Scientist: The target is a bacterial Big-1 domain-containing protein, with this sequence: MVTVKVVWRDTGKPVKGSRVAIGFDGFTRGVTDSEYTDEDGEAHFDAEPGTGEVYVDGSTKHRGRISGRIVVYI

The starting antibody Fv, numbered sequentially along each chain, is: VH: EVQLQQSGVELVRAGSSVKMSCKASGYTITDHPMNWVKQRPGQGLEWIGYNYPAEDDITYNEKFKGKTTLTVDKSSNTAYMQLRSLTSEDSAVYFCARVYGDRSYDGFKYWGQGTTLTVSS VL: DIQMTQIPSSLSASLGDRVSISCRASQDIVDTLNWYQQKPDGTIKLLIYFANRLSSGVPSRFSGSGSGTDYSLTISNLEQEDIATYFCQQARRGRFTFGGGTKLEIK

Here is the predicted structure of the unmutated complex.
Amino acid sequence: MVTVKVVWRDTGKPVKGSRVAIGFDGFTRGVTDSEYTDEDGEAHFDAEPGTGEVYVDGSTKHRGRISGRIVVYI
Amino acid sequence: EVQLQQSGVELVRAGSSVKMSCKASGYTITDHPMNWVKQRPGQGLEWIGYNYPAEDDITYNEKFKGKTTLTVDKSSNTAYMQLRSLTSEDSAVYFCARVYGDRSYDGFKYWGQGTTLTVSS
Amino acid sequence: DIQMTQIPSSLSASLGDRVSISCRASQDIVDTLNWYQQKPDGTIKLLIYFANRLSSGVPSRFSGSGSGTDYSLTISNLEQEDIATYFCQQARRGRFTFGGGTKLEIK
């Protein structure tokens, strides 16, 4: 289980409706389906921990360890 | 610099088999999947499959399962594709290709020059 | 399987023109869309990967756009060397499907 929380950099408030996906390292893991952030700015992924990138609306917002809870700023 | 050099033109009879090669230089062939792609004359590209020795992973497009065998010889740094029970439908140019980085979605950056196969009756 | 529909199949344009080629995937491919150029001599070159990222050594007059199921390749300021066939490719899940190709001619 991986949770991505998207917040506005300027205000720290959650961003609803952002398109989030995770691109994992390794040849076969691929990119997750898109998930849209909820009222709390959160998107949830049924994925095992790994390394890779987090994309918000197609832009890379995180690179490295993908596990637990990740907060990204836009 | 990564380079992929393929074996030469093949002219073979229907019903026989052929084995073509793709020699890699500039990297260790077992560290990256080697993809194979078919192009019939005047037509588009069709992915055949890949062999990824480091992960013990050989994956085929279902259309080519049973037709195709993908192997790798680590000592010669060479990938091979064997096609069996040849028909005129197998006449095509065959490419080997490798992704830019480590992820399947990184794009095929490195391509061999292609091997032309002509199957005669 | 994810099918790729590429339009147009052929295209004729003048030097200096701006042209666009479109690809539609049968399902969401989450930006895992690559573009290739095949020269008349048969050599193939990666232009764009992950929808809009320019491969190293590729001129900036090539650009990619789109998301979800709809993607485009744009070539600005066409040059003679751009005579080629262009292919899109989905790479969603380690299995690959190419579009039917667009043959570009310079008139």
């Amino acid at each position: 289980m991986v949770t991505v929380k998207v917040v506005w950099r300027d205000t720290g408030k959650p961003v609803k409706g952002s398109r989030v996906a995770i691109g994992f390292d390794g040849f076969t893991r691929g990119v997750t389906d898109s998930e849209y952030t909820d009222e709390d700015g959160e998107a949830h992924f049924d994925a095992e921990p790994g390394t890779g990138e987090v994309y918000v609306d197609g832009s890379t917002k995180h690179r490295g360890r993908i596990s637990g809870r990740i907060v990204v700023y836009i | 610099e990564v380079q992929l050099q393929q074996s030469g033109v093949e002219l073979v009879r229907a019903g026989s088999s052929v084995k073509m090669s793709c020699k890699a230089s500039g990297y260790t062939i077992t560290d990256h999947p080697m993809n194979w792609v078919k192009q019939r004359p005047g037509q588009g590209l069709e992915w055949i499959g890949y062999n990824y020795p480091a992960e013990d992973d050989i994956t085929y497009n279902e259309k080519f399962k049973g037709k195709t065998t993908l192997t790798v010889d680590k000592s010669s740094n060479t990938a091979y594709m064997q096609l069996r029970s040849l028909t005129s439908e197998d006449s095509a140019v065959y490419f080997c290709a490798r992704v830019y980085g480590d992820r399947s979605y990184d794009g095929f950056k490195y391509w061999g020059q292609g091997t032309t196969l002509t199957v005669s009756s | 399987d994810i099918q790729m529909t590429q339009i147009p199949s052929s295209l004729s344009a003048s030097l200096g023109d701006r042209v666009s080629i479109s690809c539609r995937a049968s399902q969401d491919i989450v930006d895992t869309l690559n573009w290739y150029q095949q020269k008349p001599d048969g050599t193939i070159k990666l232009l764009i990967y992950f929808a809009n990222r320019l491969s190293s050594g590729v001129p900036s007059r090539f650009s990619g756009s789109g998301s979800g199921t709809d993607y485009s390749l744009t070539i600005s300021n066409l040059e003679q060397e751009d005579i080629a066939t262009y292919f899109c490719q989905q790479a969603r899940r380690g299995r690959f499907t190419f579009g039917g190709g667009t043959k570009l001619e310079i008139k």

Colleague: Every structure and binding effect here is a computed prediction, not a measurement.

Scientist: Would heavy-chain Pro33 to Trp and Asp102 to Leu, with light-chain Phe50 to Ser and Arg53 to Met, make the binder better?

Colleague: Probably not; it looks far worse. In the starting design, Pro33 rests against the target's Phe27, and Asp102 hydrogen-bonds to that residue, backbone to backbone. Phe50 lies against target Tyr55, while Arg53 hydrogen-bonds to target Thr60. The variant has no reliable modelled placement, so the culprit is unclear.

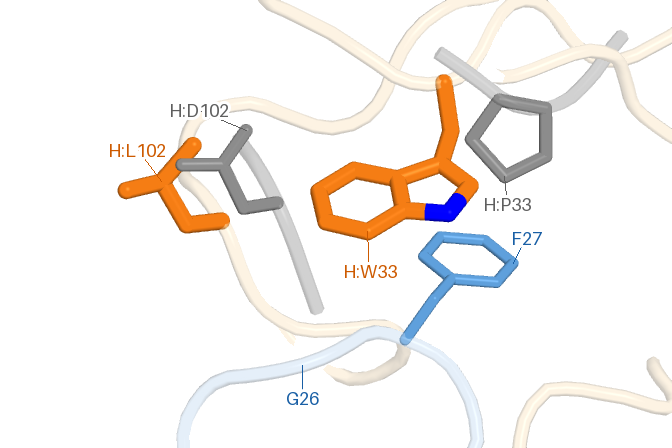
Heavy-chain Asp102 to Leu and Pro33 to Trp near target Gly26 and Phe27, with old side chains gray, new ones orange and target residues blue. These views use one predicted model apiece and draw its polar contacts as dashes; the discussion ignores those that don't recur across predictions.

Scientist: Are heavy-chain Ile29 to Val and Tyr105 to Trp bad news for binding?

Colleague: No, the prediction is good news, and both carry forward. Trp105, in CDR-H3, covers target Gly23, Gly30 and Val31 as the tyrosine did. It gives up a hydrogen bond to the target's Phe24 backbone, and heavy-chain Ser104 loses its backbone pairing with target Phe27. Glycines leave a flat surface that may suit the broader ring. Position 29 has no lasting contact either way, though its contribution can't be separated out.

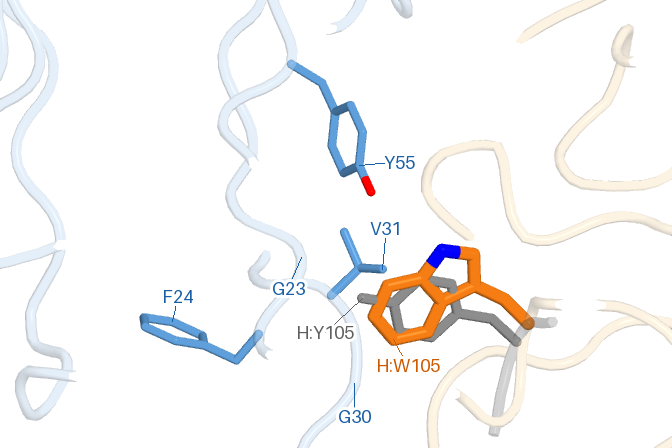
Heavy-chain Tyr105 to Trp with target Gly23, Phe24, Gly30, Val31 and Tyr55.

Scientist: Should light-chain Gly94 to Ile bind worse than the best design so far?

Colleague: No, it is predicted to bind better, so it stays. The glycine in CDR-L3 only grazes target Phe27, whereas isoleucine packs against it, plausibly burying more of the hydrophobic ring. Heavy-chain Asp102 and Ser104 also regain backbone hydrogen bonds to Phe27.

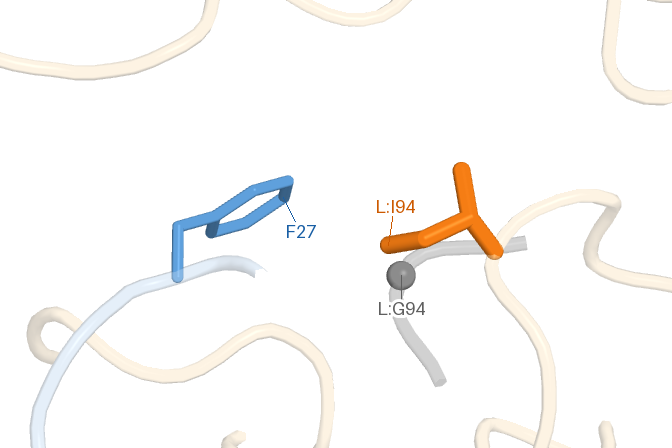
Light-chain Gly94 to Ile beside target Phe27.

Scientist: Can I order heavy-chain Pro33 to Trp and Arg103 to Trp without worrying about losing binding?

Colleague: No, predicted binding drops sharply. Trp33 still meets target Phe27, but light-chain Ile94 no longer does. Trp103 hydrogen-bonds to target Asp25 and leans on target Glu53, without the salt bridge that arginine made to Glu53. Lost charge pairing or crowding around Phe27 could each be responsible.

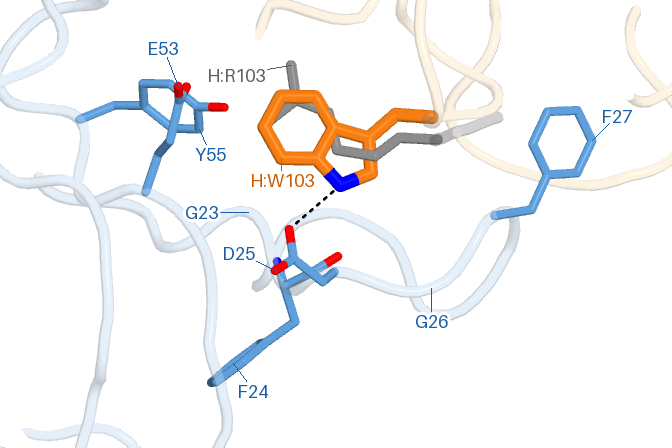
Heavy-chain Arg103 to Trp with target Gly23, Phe24, Asp25, Gly26, Phe27, Glu53 and Tyr55.

Scientist: Would it bind better or worse after light-chain Asp28 to Tyr, Asp31 to Asn, Phe50 to Leu and Phe96 to Trp?

Colleague: Far worse, the prediction says. Asp28 and Phe96 only brush target Ser34 and Phe27, respectively. Asp31, however, forms a salt bridge with target Arg19, which neutral asparagine cannot do, and leucine lacks the ring that Phe50 sets against target Tyr55. Those are only suspects, since the new complex is too uncertain to read.

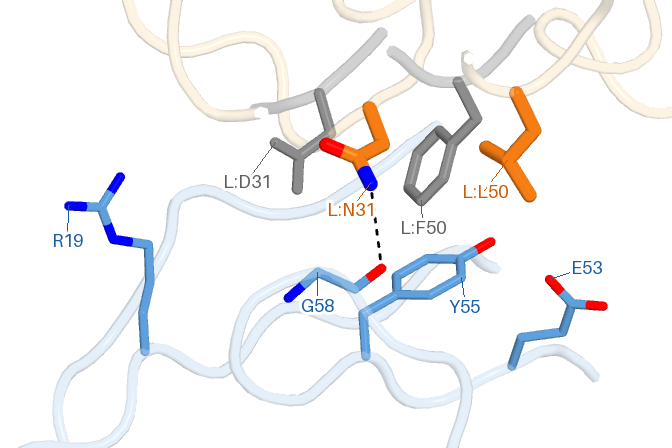
Light-chain Phe50 to Leu and Asp31 to Asn with target Arg19, Glu53, Tyr55 and Gly58.

Scientist: Would heavy-chain Arg103 to Pro and Ser104 to Ala, plus light-chain Arg53 to Leu and Arg92 to Lys, improve things?

Colleague: Probably not; this looks much worse. No dependable arrangement emerges, but the original residues have a substantial polar role. Arg103 pairs with target Glu53, Ser104 hydrogen-bonds to target Phe27, and Arg53 bonds to target Gly58 and Thr60. Arg92 holds the target's Val31 backbone and Asp33. Lysine keeps that charge, though not arginine's hydrogen-bonding geometry.

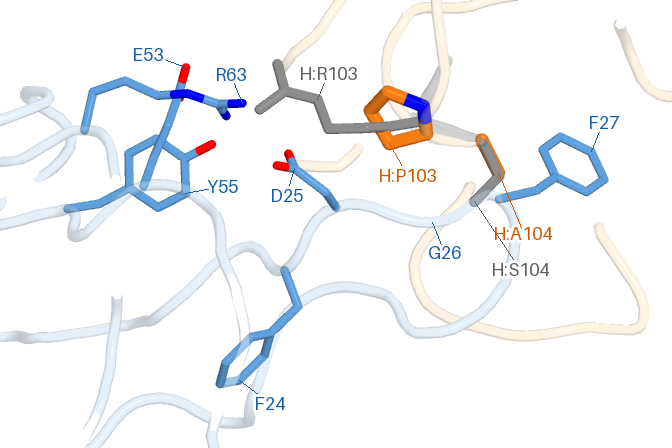
Heavy-chain Arg103 to Pro and Ser104 to Ala with target Phe24, Asp25, Gly26, Phe27, Glu53, Tyr55 and Arg63.

Scientist: Is it bad news to combine heavy-chain Tyr52 to Arg, Asp57 to Glu and Ser104 to Gln with light-chain Arg92 to Tyr?

Colleague: Yes, very bad news for predicted binding. Position 52 trades target Phe27 for Thr28, which position 57 just skims in either form. Gln104 loses serine's hydrogen bonds to Phe27. Tyr92 hydrogen-bonds to target Asp33, but the salt bridge and the bond to the target's Val31 backbone disappear. Light-chain Asp28 newly bonds to target Ser34, and light-chain Arg53 swaps target Gly58 for Glu53, apparently without compensating.

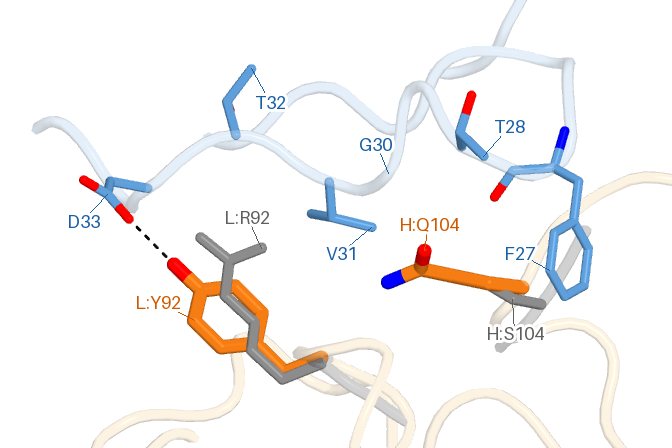
Light-chain Arg92 to Tyr and heavy-chain Ser104 to Gln with target Phe27, Thr28, Gly30, Val31, Thr32 and Asp33.

Scientist: Should heavy-chain Asp102 to Gln alone bind worse than the best design so far?

Colleague: No, predicted binding is about the same, and Asp102 stays. Either residue hydrogen-bonds to target Phe27 through the backbone, which suggests that the negative charge is dispensable here.

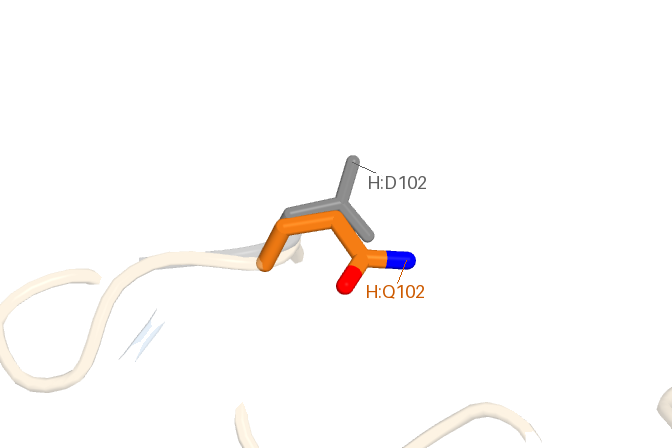
Heavy-chain Asp102 to Gln, with no target residue near enough to be drawn.

Scientist: Can I order heavy-chain Tyr52 to Asp and Ser104 to Pro, with light-chain Ser55 to Ala and Ile94 to Gly, without losing binding?

Colleague: Yes, binding is predicted to improve, and this becomes the best design so far. Asp52 lets go of target Phe27, and position 55 remains out of contact. Pro104 packs against Phe27 without serine's hydrogen bonds, while the restored Gly94 now bonds to the Phe27 backbone. On the heavy chain, Asp102 shifts its backbone bond to target Gly26, Arg103 adds a salt bridge to target Asp25, and Trp105 hydrogen-bonds to target Tyr55.

Proline may stiffen CDR-H3 in a useful shape, but no substitution can take sole credit. Since isoleucine helped earlier, the preference at light-chain position 94 may depend on its surroundings.

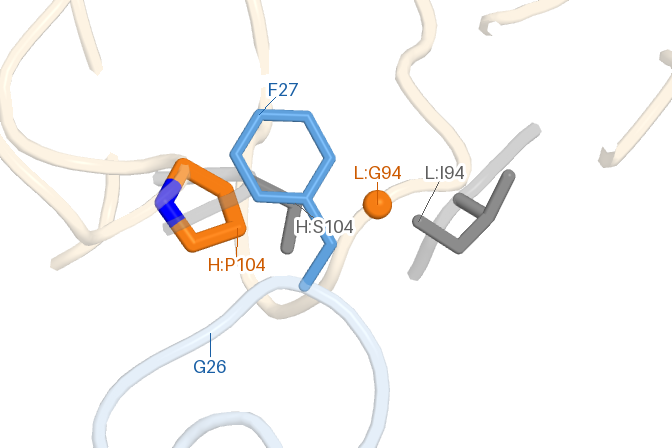
Heavy-chain Ser104 to Pro and light-chain Ile94 to Gly with target Gly26 and Phe27.

Scientist: Is binding better or worse after heavy-chain Pro33 to Leu, Tyr50 to Phe, Asp57 to Asn and Pro104 to Gly?

Colleague: Much worse, as modelled. Leu33 keeps contact with target Phe27, but Phe50 moves to target Thr28, and Asn57 loses its faint touch there. Gly104 replaces packing on Phe27 with a backbone bond. Despite some new contacts elsewhere, heavy-chain Arg103 loses its bridge to target Asp25, and heavy-chain Trp105 its bond to target Tyr55. That would fit a looser loop, though the other substitutions may contribute.

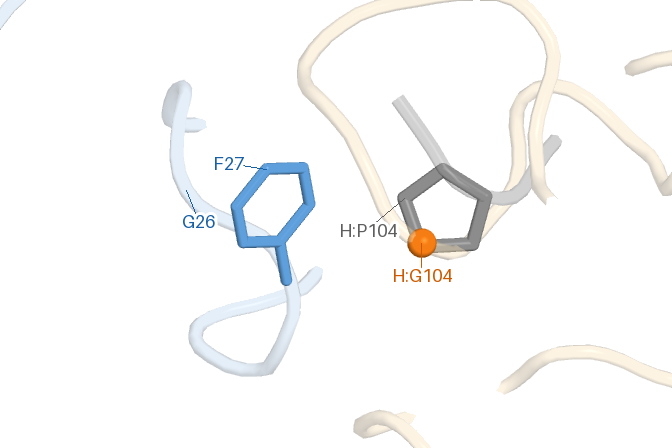
Heavy-chain Pro104 to Gly with target Gly26 and Phe27.

Scientist: Would heavy-chain Arg103 to Phe and Pro104 to Arg, with light-chain Asp31 to Ser and Arg92 to His, make it better?

Colleague: Probably not; it looks far worse. The prediction finds no trustworthy docking. These substitutions remove the charged partners of the target's Asp25, Glu53, Arg19 and Asp33, along with the proline against its Phe27, so there are many possible causes.

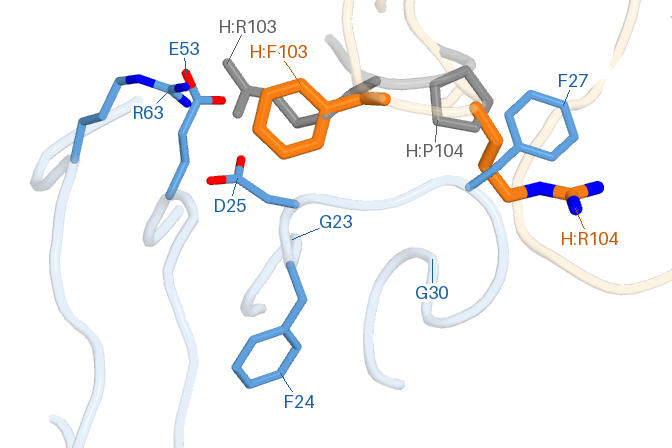
Heavy-chain Arg103 to Phe and Pro104 to Arg with target Gly23, Phe24, Asp25, Phe27, Gly30, Glu53 and Arg63.

Scientist: Are heavy-chain Tyr50 to Ile and Arg103 to Leu, with light-chain Val30 to Tyr and Phe50 to Met, bad news?

Colleague: Yes, predicted binding falls a long way. Tyr50 and Phe50 had aromatic partners in target Phe27 and Tyr55, and Val30 sat against target Val31. Leucine also cannot match Arg103's salt bridges. Where the replacements would sit is unresolved.

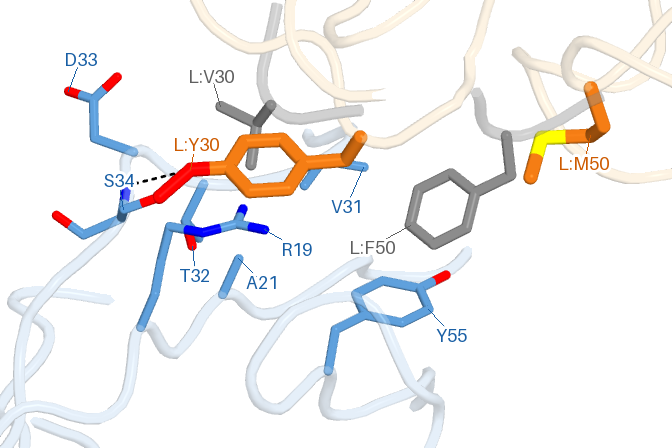
Light-chain Val30 to Tyr and Phe50 to Met with target Arg19, Ala21, Val31, Thr32, Asp33, Ser34 and Tyr55.

Scientist: Should heavy-chain Trp105 to Ile with light-chain Thr32 to Val bind worse than the best design so far?

Colleague: Yes, far worse in the prediction. Val32 meets target Val31 just as threonine does. Ile105, though, only skims target Val31, Glu53 and Tyr55, losing the cover over target Gly23 and Gly30 and the hydrogen bond to Tyr55. Nearby, heavy-chain Asp102 loses its bond to target Gly26, and heavy-chain Arg103 its bridge to target Asp25. The missing ring is the likelier cause, since tyrosine and tryptophan both span this patch.

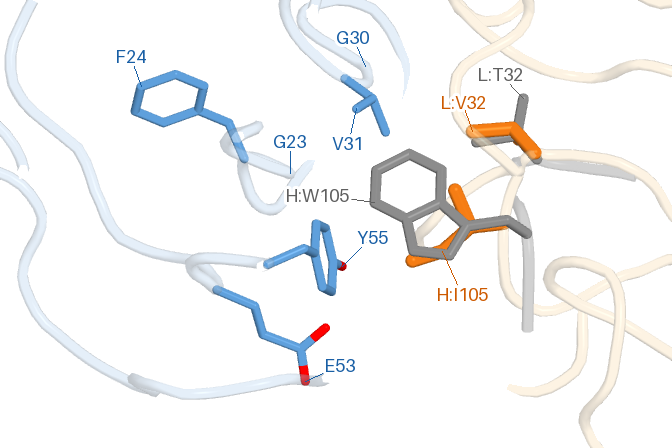
Heavy-chain Trp105 to Ile and light-chain Thr32 to Val with target Gly23, Phe24, Gly30, Val31, Glu53 and Tyr55.

Scientist: Can I safely order heavy-chain Tyr50 to Pro, Asp57 to Ile and Asp102 to Asn, with light-chain Phe96 to Trp?

Colleague: No, binding likely drops. Asn102 preserves the backbone bond to target Gly26, and Trp96 still packs against target Phe27. But Pro50 loses Phe27, and Ile57 stays clear of the target. Light-chain residues 92 to 94 also lose hydrogen bonds to the backbone of target Val31, Thr28 and Phe27, suggesting a disturbed fit around that loop.

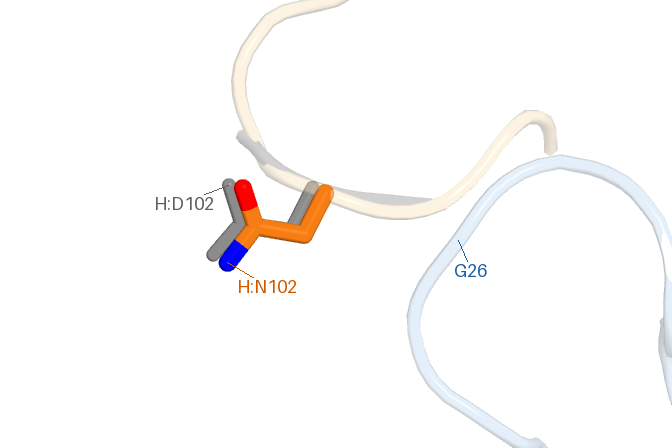
Heavy-chain Asp102 to Asn beside target Gly26.

Scientist: Would it bind better or worse after heavy-chain Val99 to Ile and light-chain Arg93 to Ser?

Colleague: Neither; predicted binding is similar, so these are not adopted. Ile99 packs against target Phe27 as valine does. Ser93 lacks arginine's bond to the target's Thr28 backbone, but heavy-chain Asp102 gains contact with target Asp25 and a salt bridge to target Arg63, perhaps balancing the loss.

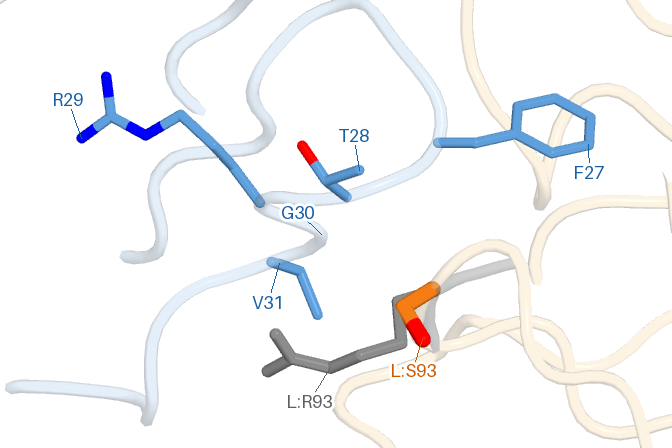
Light-chain Arg93 to Ser with target Phe27, Thr28, Arg29, Gly30 and Val31.

Scientist: Would heavy-chain Asp57 to Pro, Asp102 to Leu and Pro104 to Leu, plus light-chain Arg53 to Phe, make it better?

Colleague: Probably not; it looks much worse. Asp57 hardly engages the target, and Asp102 bonds through its backbone. Pro104 fits against target Phe27, however, and phenylalanine cannot supply Arg53's hydrogen bonds to target Gly58 and Thr60. With no credible model of the complex, the cause stays open.

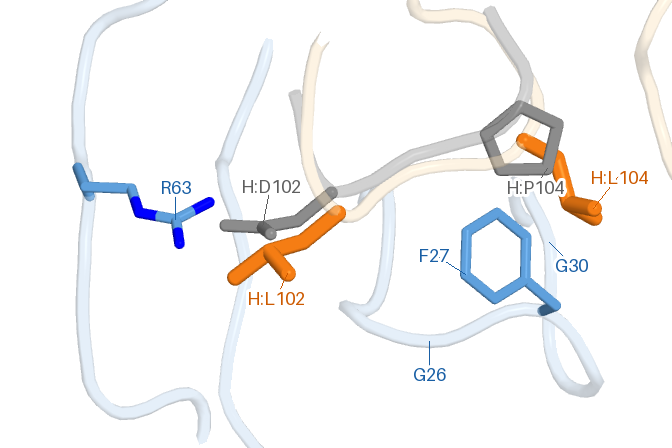
Heavy-chain Asp102 to Leu and Pro104 to Leu with target Gly26, Phe27, Gly30 and Arg63.

Scientist: Is light-chain Ile29 to Tyr bad news?

Colleague: Yes, it is predicted to weaken binding. Isoleucine only brushes target Val31, and tyrosine makes no lasting contact, which hardly explains the drop. The larger ring might distort CDR-L1.

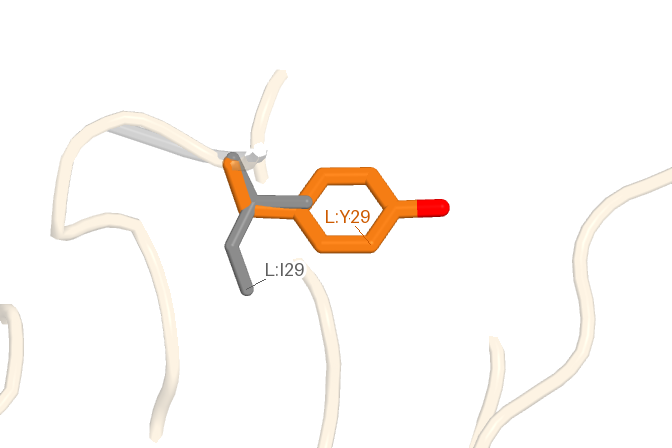
Light-chain Ile29 to Tyr, with no target residue close enough to be shown.

Scientist: Which design comes out best overall?

Colleague: The one from round nine, predicted to bind far better than the start, with a confidently modelled interface. It carries heavy-chain Ile29 to Val, Tyr52 to Asp, Ser104 to Pro and Tyr105 to Trp, plus light-chain Ser55 to Ala.

Its sequence is: VH: EVQLQQSGVELVRAGSSVKMSCKASGYTVTDHPMNWVKQRPGQGLEWIGYNDPAEDDITYNEKFKGKTTLTVDKSSNTAYMQLRSLTSEDSAVYFCARVYGDRPWDGFKYWGQGTTLTVSS VL: DIQMTQIPSSLSASLGDRVSISCRASQDIVDTLNWYQQKPDGTIKLLIYFANRLASGVPSRFSGSGSGTDYSLTISNLEQEDIATYFCQQARRGRFTFGGGTKLEIK

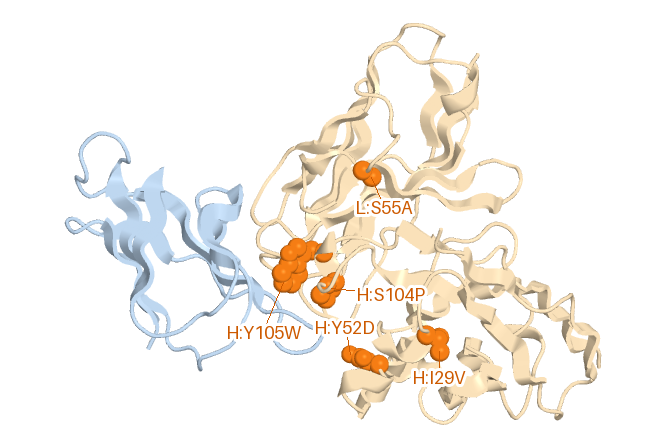
The whole final complex, with the target pale blue, the binder pale orange and side chains that differ from the start as orange spheres.

Scientist: So what does this target want from a binder?

Colleague: The predictions favor surrounding its Phe27 with rings and compact hydrophobic side chains: heavy-chain Pro33, Tyr50, Val99 and Pro104, and light-chain Phe96. They favor a broad aromatic at heavy-chain 105 over its Gly23, Gly30 and Val31, with light-chain Val30 and Thr32 against Val31 and light-chain Phe50 against its Tyr55.

Around that core, they favor matched charges: heavy-chain Arg103 for target Asp25 and Glu53, light-chain Arg92 for target Asp33, and light-chain Asp31 for target Arg19. Light-chain Arg53 adds hydrogen bonds to target Gly58 and Thr60. Heavy-chain 102 and light-chain Gly94 bond through their backbones, and the former tolerated glutamine.

Avoid tyrosine at light-chain 29, and be wary of losing the ring at heavy-chain 105, removing those charges or enlarging heavy-chain Pro33. Apart from the first, those warnings rest on combined substitutions, so they are less certain for any single position.